Biochemist: Which surface of the target does this nanobody cover? The target is an HTH merR-type domain-containing protein from Mycobacteriales.

Its sequence is: MTIDVLPRSRRGVYGIAVTSELTGIGPQTLRLYERRGLLTPARTSGGTRRYSDDDLSRLARIAQLMDDGVNVAGIQRILALESENAELASRLEVRGDTPAQ

The starting nanobody is: QVQLQESGGGLVQPGGSLRLSCTASESILFIFAMGWYRQISGKERELVARIYTMNSRTDYSDSVKGRFTITRDNTKNTVYLQMNSLKRGDTAVYYCNALLLSEGGVSNIWGQGTQVTVSS

Backbone model:
């Protein structure tokens, strides 16, 4: 599979070791987050994980929610709902409507 | 846009001390890590010290262990580098660095640098 063109923020540029160094999140924890469906980094043709800037943003949100005491299942649901809410808000903005509170 | 405000550099005699500070200038949603790198003249930029939020880990280069201490102000987006027992070899430009999330997304941000000169 070939990745044709992705926005810069979604391009996988960081390996797991570099991501761990940048964020302080251990490699075992990064793999656990992937196994639990909290993020899905891109892979090279050789199967090596590559993390994007968007993945780092998601890791920041995961860390915030864990600090708030939310368990992994709750984090997954919150992230999904946040994505759905952003999509709906974007659709309303395109139509010129302001989303209800 | 997020900026880092650095202070505390200057001229000091060998054996002296300096304290650097670095503060992120805007509302920050999350900070993964903050710290200091330095560029000794003629060399590439190297890690000095870095502190992480999630696991309270600190990393130090071997050349500064036992002499430098990085701390974070829990109530502000600020880190401090206490530099004791300074040596002529510590002369460098020191750059604050942060990996953080703001409303604009994740940013790996660098300060403009502050000169530390160890000379008699």
């Amino acid at each position: 599979m070939t990745i044709d063109v992705l926005p810069r923020s979604r391009r996988g540029v960081y390996g797991i070791a570099v991501t761990s160094e940048l964020t302080g999140i251990g490699p075992q924890t990064l793999r656990l987050y992937e196994r639990r469906g909290l993020l899905t980094p891109a892979r090279t043709s050789g199967g090596t994980r590559r993390y994007s800037d968007d993945d780092l943003s998601r890791l920041a949100r995961i860390a915030q929610l864990m600090d708030d005491g939310v368990n992994v299942a709750g984090i997954q649901r919150i992230l999904a709902l946040e994505s759905e809410n952003a999509e709906l808000a974007s659709r309303l903005e395109v139509r010129g409507d302001t989303p209800a509170q | 846009q997020v900026q880092l405000q650095e202070s505390g550099g200057g001229l000091v005699q060998p054996g002296g001390s300096l304290r650097l500070s670095c503060t992120a200038s805007e509302s920050i949603l999350f900070i993964f890590a903050m710290g200091w790198y330095r560029q000794i003249s003629g060399k590439e930029r190297e890690l000095v010290a870095r502190i992480y939020t999630m696991n309270s880990r600190t990393d130090y280069s071997d050349s500064v262990k036992g002499r430098f201490t990085i701390t974070r102000d829990n109530t502000k987006n600020t880190v401090y580098l206490q530099m004791n027992s300074l040596k002529r070899g510590d002369t460098a430009v020191y750059y604050c660095n942060a990996l953080l999330l703001s409303e604009g997304g994740v940013s790996n941000i660098w300060g403009q640098g502050t000169q530390v000169t160890v000379s008699s």

Structural biologist: It covers two helical stretches of the target, Ser20 to Thr23 and a face running from Asp53 to Ala63, plus the loop residues Tyr14, Gly24 and Ile25. Numbering is sequential along each chain, with no antibody scheme. All structures and binding effects described here are predicted rather than measured.

Biochemist: What happens with R50S in CDR2 and G105L in CDR3? Neither original residue has a steady target contact.

Structural biologist: The mutant underperforms the starting design in silico, so both mutations are dropped. The model cannot place it reliably on the target. Leucine may crowd a loop that needs glycine, or Arg50 may support the binder's own structure, but the pair doesn't separate these ideas.

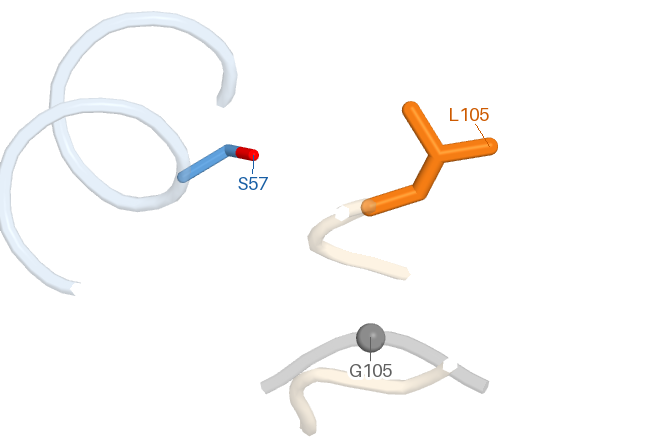
G105L is shown near target Ser57, with the old residue gray, the new one orange and the target's residues blue. In every panel, a dashed line is a polar contact in that particular model; the text goes by what most predictions agree on, which may be fewer bonds.

Biochemist: What about L29R with A33P? Both CDR1 positions also lack steady contacts.

Structural biologist: By the model, this mutant is about as likely to bind, and the starting design stays. Arg29 finds no lasting partner and Pro33 only grazes target Leu22, while binder Met54 loses its contact with target Ile25.

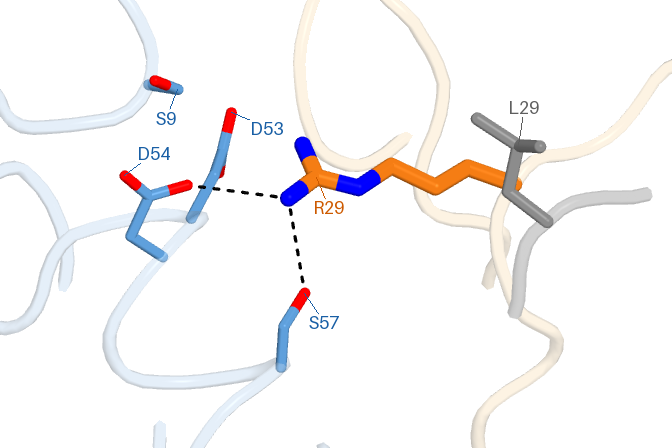
L29R is shown with target Ser9, Asp53, Asp54 and Ser57, the old binder laid onto the new pose.

Biochemist: In CDR3, Leu101 brushes target Ser57 and Val106 rests on target Leu56. How does L101S with V106F fare?

Structural biologist: It is less likely to bind, by the model, and is set aside. No dependable complex emerges. Serine removes hydrophobic surface and phenylalanine adds bulk, and either could spoil the loop's fit.

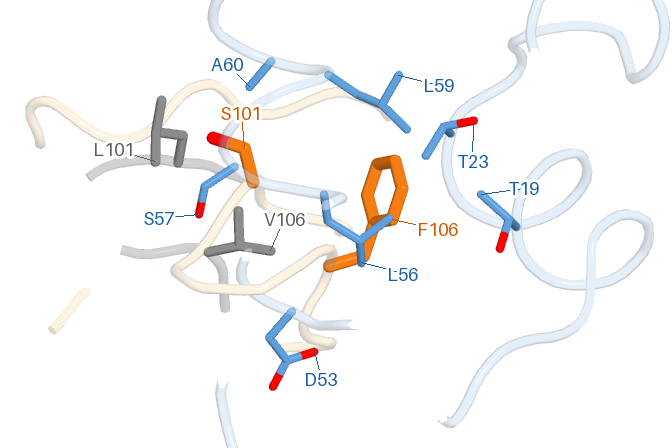
V106F and L101S are laid onto the earlier design's pose, near target Thr23, Asp53, Leu56 and Ser57.

Biochemist: Tyr52 in CDR2 hydrogen-bonds to the backbone of target Glu21 and lies against Thr23 and Gly24. What does Y52F do?

Structural biologist: It outperforms the start in silico and becomes the best design so far. The hydrogen bond goes, but Phe52 keeps target Thr23 and Gly24 and adds Leu22. This patch probably suits a plain hydrophobic ring better than one carrying a hydroxyl, which is costly to take out of water.

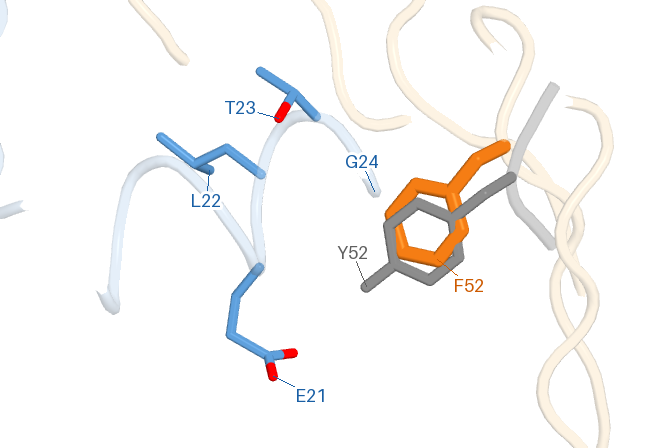
Y52F is shown with target Glu21, Leu22, Thr23 and Gly24.

Biochemist: In that design, binder Val106 sits against target Tyr14 and Leu22. What comes of V106A?

Structural biologist: The mutant underperforms by a wide margin in silico, so valine stays. Its position on the target is uncertain. Alanine's single methyl group may be too small to cover those hydrophobic side chains.

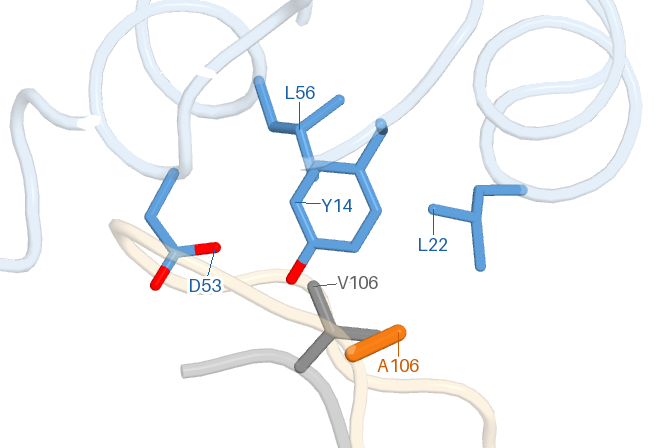
V106A is laid onto the earlier design's pose, with target Tyr14, Leu22, Asp53 and Leu56.

Biochemist: And V106W, replacing the same valine beside target Tyr14 and Leu22?

Structural biologist: By the model, that too is far less likely to bind than the best design so far. There is no trustworthy pose to inspect, but the indole may be too large. Together with alanine, it suggests a narrow size preference.

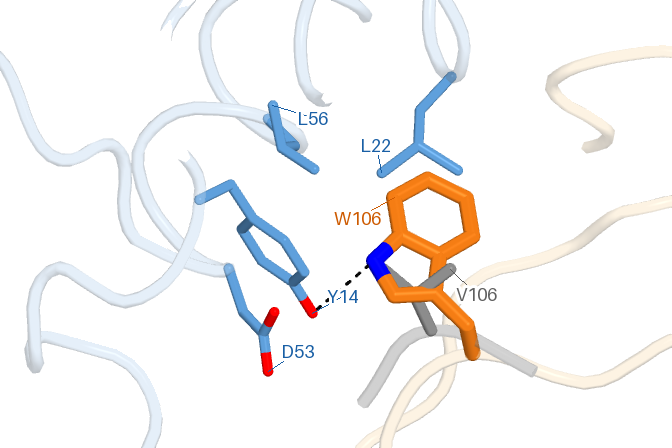
V106W is shown with target Tyr14, Leu22, Asp53 and Leu56.

Biochemist: Next door, binder Gly105 just reaches target Asp53. How does G105H do?

Structural biologist: It heavily underperforms in silico, and glycine is retained. The model settles on no clear binding mode. Glycine fits tight spaces and allows backbone angles that other residues resist, and the loop may need either property here.

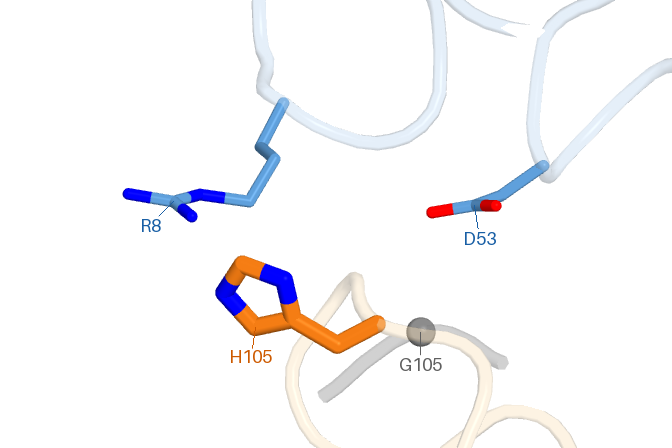
G105H is shown with target Arg8 and Asp53.

Biochemist: Phe32 in CDR1 presses against target Leu22, Thr23 and Leu56. What is the effect of F32L?

Structural biologist: The mutant is far more likely to bind, by the model, so F32L joins Y52F in the best design so far. Leu32 itself only skims target Leu22. Elsewhere, binder Phe52 gains target Glu21 and binder Arg57 gains target Gly24, while binder Val106 leaves target Tyr14. My inference is that the smaller side chain lets CDR2 settle more closely onto the end of the helix.

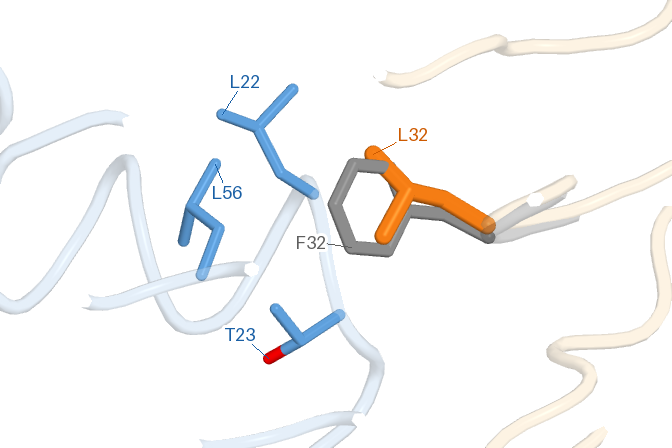
F32L is shown with target Leu22, Thr23 and Leu56.

Biochemist: Binder Gly105 still lightly touches target Asp53. What does G105Y give on this background?

Structural biologist: It gives a mutant that is much less likely to bind, by the model, and is discarded. No convincing arrangement with the target appears. As with histidine, a ring may crowd this spot or alter the turn of CDR3.

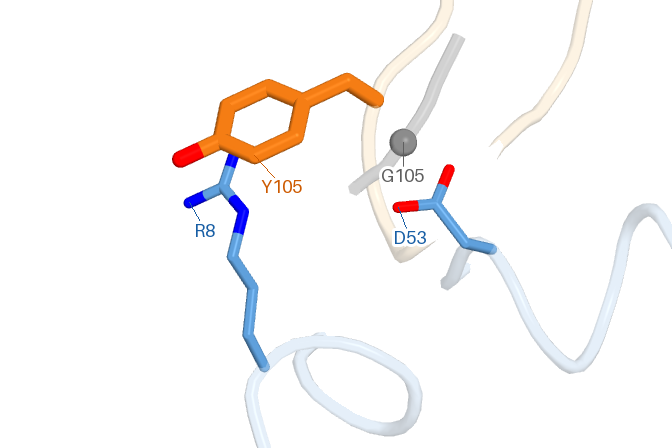
G105Y is shown with target Arg8 and Asp53.

Biochemist: Suppose L32V comes with F52Y. Binder Leu32 has that faint contact with target Leu22, and Phe52 covers target Glu21 through Gly24.

Structural biologist: In silico, the pair greatly underperforms the best design so far, and its placement is unresolved. Restoring the hydroxyl reverses an earlier gain, so it plausibly contributes. But valine is shorter than leucine and branches nearer the backbone, so it could matter too.

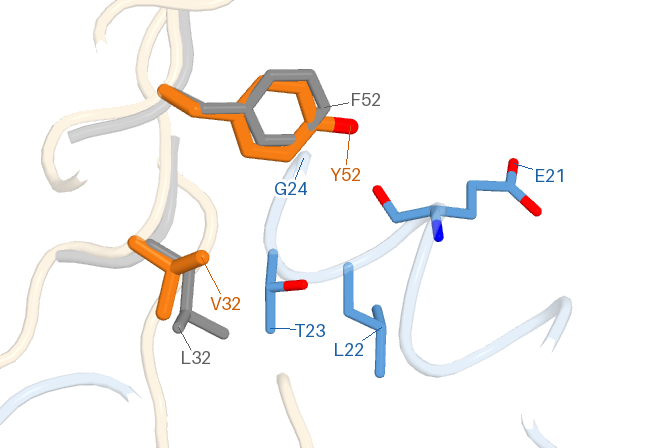
F52Y and L32V are laid onto the earlier design's pose, with target Glu21 through Gly24.

Biochemist: Binder Leu101 now lies against target Asp53, Leu56 and Ser57. How about L101V?

Structural biologist: By the model, binding becomes far less likely, so leucine stays. Val101 keeps target Asp53 and Leu56 but loses Ser57, and binder Val106 returns to target Tyr14. Leucine's extra reach seems to matter for spanning this turn of helix, though the contact changes look modest for so large a drop.

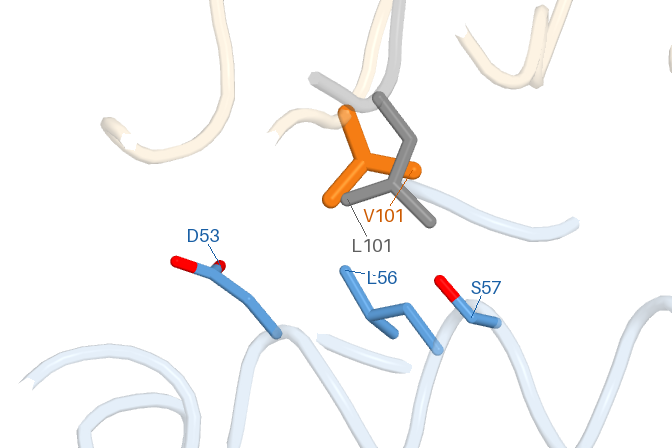
L101V is shown with target Asp53, Leu56 and Ser57.

Biochemist: What does F52R do, replacing the ring that spans target Glu21 to Gly24?

Structural biologist: It underperforms severely in silico and is not kept. One might imagine a salt bridge to target Glu21, but the model offers no reliable complex. A flexible, charged side chain is probably a poor substitute for a flat, nonpolar ring on this patch.

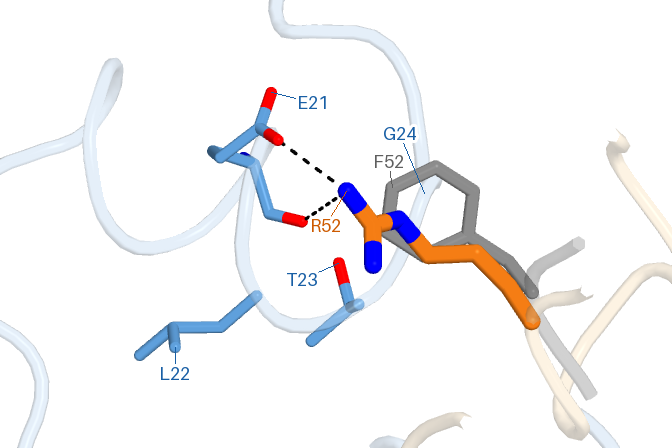
F52R is shown with target Glu21, Leu22, Thr23 and Gly24.

Biochemist: Phe30 in CDR1 leans on target Ala60. What happens with F30W?

Structural biologist: The mutant is roughly level in silico with the best design so far, which keeps phenylalanine. Trp30 holds on to target Ala60 and also reaches Ser57. There appears to be room for a larger ring, but the added contact brings no evident benefit.

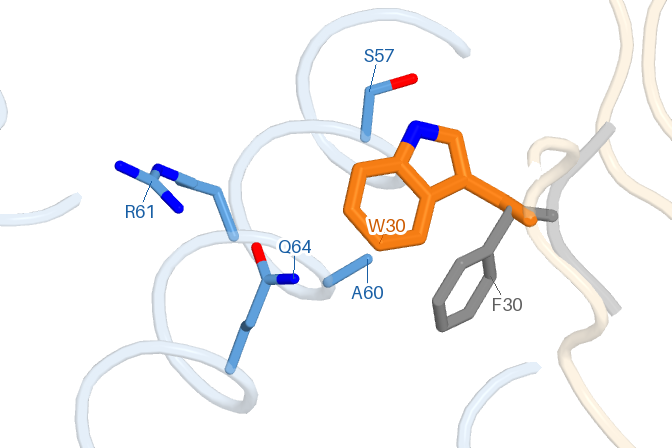
F30W is shown with target Ser57, Ala60, Arg61 and Gln64.

Biochemist: And G104M with G105Q? These binder glycines make glancing contact with target Arg8 and Asp53, respectively.

Structural biologist: Together they leave the nanobody far less likely to bind, by the model, and both glycines stay. The mutant has no well-defined pose. That fits the other replacements of Gly105, so it doesn't tell us whether Gly104 matters in its own right.

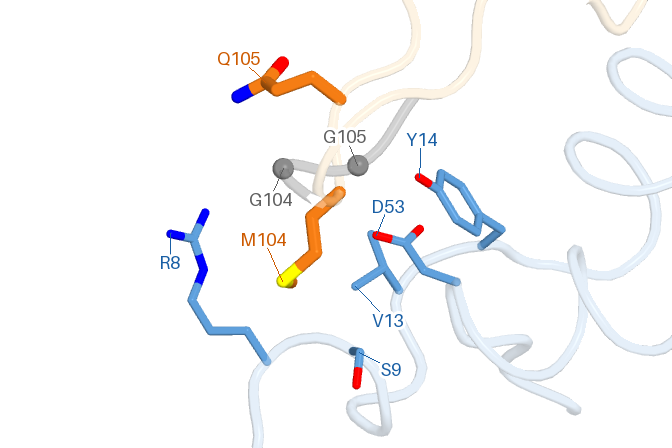
G104M and G105Q are shown with target Arg8, Ser9, Val13, Tyr14 and Asp53.

Biochemist: Binder Val106 currently rests on target Leu22 alone. How does V106L compare?

Structural biologist: It underperforms in silico, so valine remains. Leu106 actually touches more of the target, meeting Tyr14, Leu22 and Leu56, so lost packing is not the explanation. Perhaps the longer side chain nudges CDR3 out of its preferred seat, consistent with a site sized for valine.

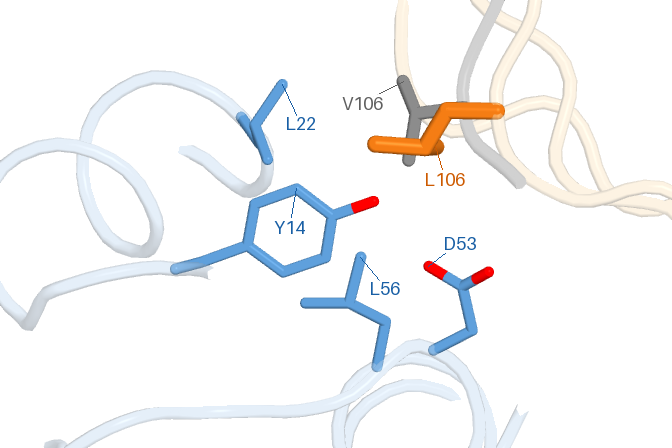
V106L is shown with target Tyr14, Leu22, Asp53 and Leu56.

Biochemist: What about L29I with S56G? Neither binder Leu29 in CDR1 nor binder Ser56 in CDR2 consistently touches the target.

Structural biologist: This mutant is more likely to bind, by the model, and becomes the best design so far. Ile29 and Gly56 make no steady target contact either, so the contacts don't explain it. An effect on loop shape is possible, and neither mutation can be credited alone.

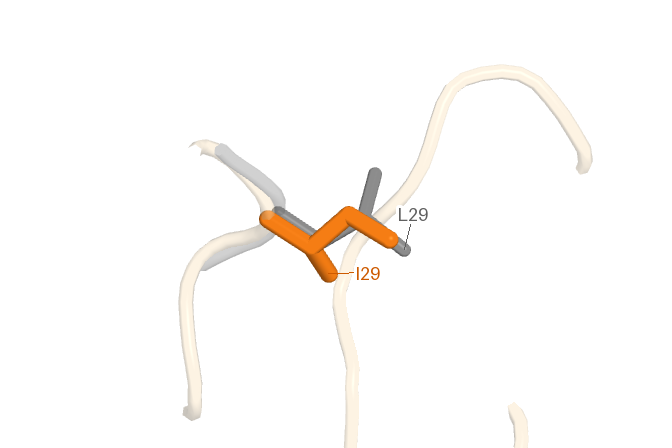
L29I is shown, with no target residue close enough to draw.

Biochemist: What does F30G do, taking away the binder ring that sits on target Ala60?

Structural biologist: It makes little difference in silico and is not carried forward. Gly30 has no lasting contact with the target. Since enlarging and removing the ring both leave the prediction about the same, this contact probably contributes little.

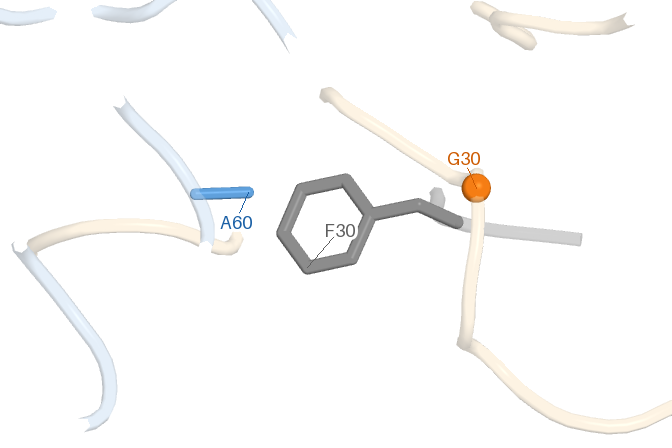
F30G is shown with target Ala60.

Biochemist: And F30Y with A33S? Binder Phe30 is still on target Ala60, while Ala33 has no steady partner.

Structural biologist: The pair outperforms the best design so far in silico, and both mutations are kept. Tyr30 stays on target Ala60, and Ser33 has no regular target contact. In CDR2, binder Arg57 gains a hydrogen bond to the backbone of target Gly24. The benefit may therefore be indirect, through how the loops sit, and could come from either new hydroxyl or both.

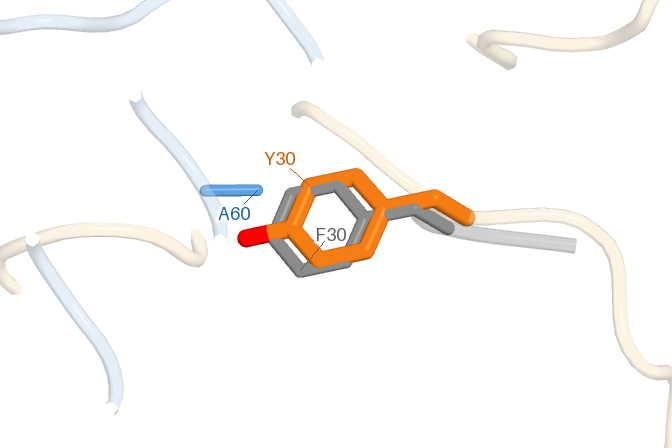
F30Y is shown with target Ala60.

Biochemist: How does L101S fare by itself, with binder Leu101 lying across target Asp53, Leu56 and Ser57?

Structural biologist: By the model, it is less likely to bind, and leucine is retained. Ser101 merely brushes target Leu56. Binder Glu103 picks up target Ser9, but binder Arg57 loses its hydrogen bond to target Gly24. As with valine, a shorter side chain seems unable to cover this part of the helix.

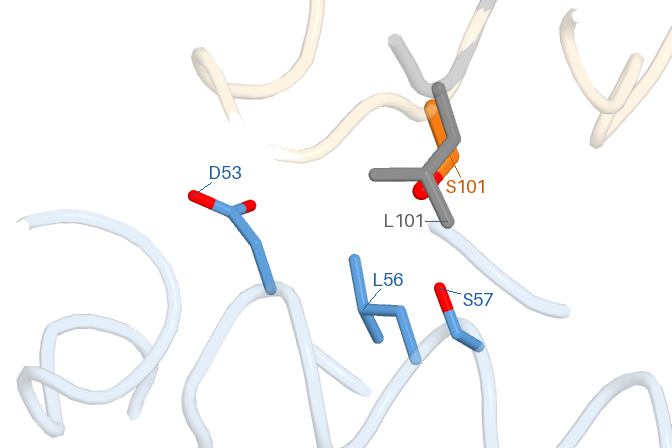
L101S is shown with target Asp53, Leu56 and Ser57.

Biochemist: Which design comes out best overall?

Structural biologist: The one carrying L29I, F30Y, F32L, A33S, Y52F and S56G. It far outperforms the starting nanobody in silico, and its interface is predicted with confidence.

Its sequence is: QVQLQESGGGLVQPGGSLRLSCTASESIIYILSMGWYRQISGKERELVARIFTMNGRTDYSDSVKGRFTITRDNTKNTVYLQMNSLKRGDTAVYYCNALLLSEGGVSNIWGQGTQVTVSS

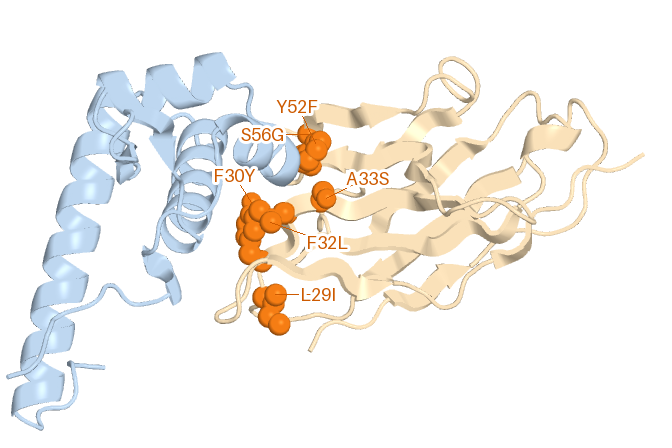
The whole final complex is shown with the target pale blue, the binder pale orange and the side chains that differ from the start as orange spheres.

Biochemist: So what does this target want from a binder?

Structural biologist: The predictions favor well-fitted hydrophobic side chains, supported by hydrogen bonds to the target's backbone. In CDR2, they favor phenylalanine at 52 over tyrosine or arginine, lying across target Glu21 to Gly24. Binder Met54 bridges target Thr23 and Ile25 to Leu59, Ala60 and Ala63, while binder Asn55 and Arg57 hydrogen-bond to the backbone of target Gly24. No mutant changes those three binder residues, so their importance is inferred from contacts alone.

In CDR3, the predictions favor leucine at 101 against target Asp53, Leu56 and Ser57, glycine at 105, and valine at 106 on target Leu22, which binder Leu99 also covers. In CDR1, they prefer leucine to phenylalanine at 32, whereas position 30 tolerates very different sizes. The paired mutations L29I with S56G and F30Y with A33S are favored too, without a clear direct cause.

What they argue against is shortening binder Leu101, putting a bulky side chain at 105, making 106 larger or smaller, or adding polarity at 52. Extra contacts alone are a poor guide on this surface, where predicted binding seems to depend more on how well each side chain fits.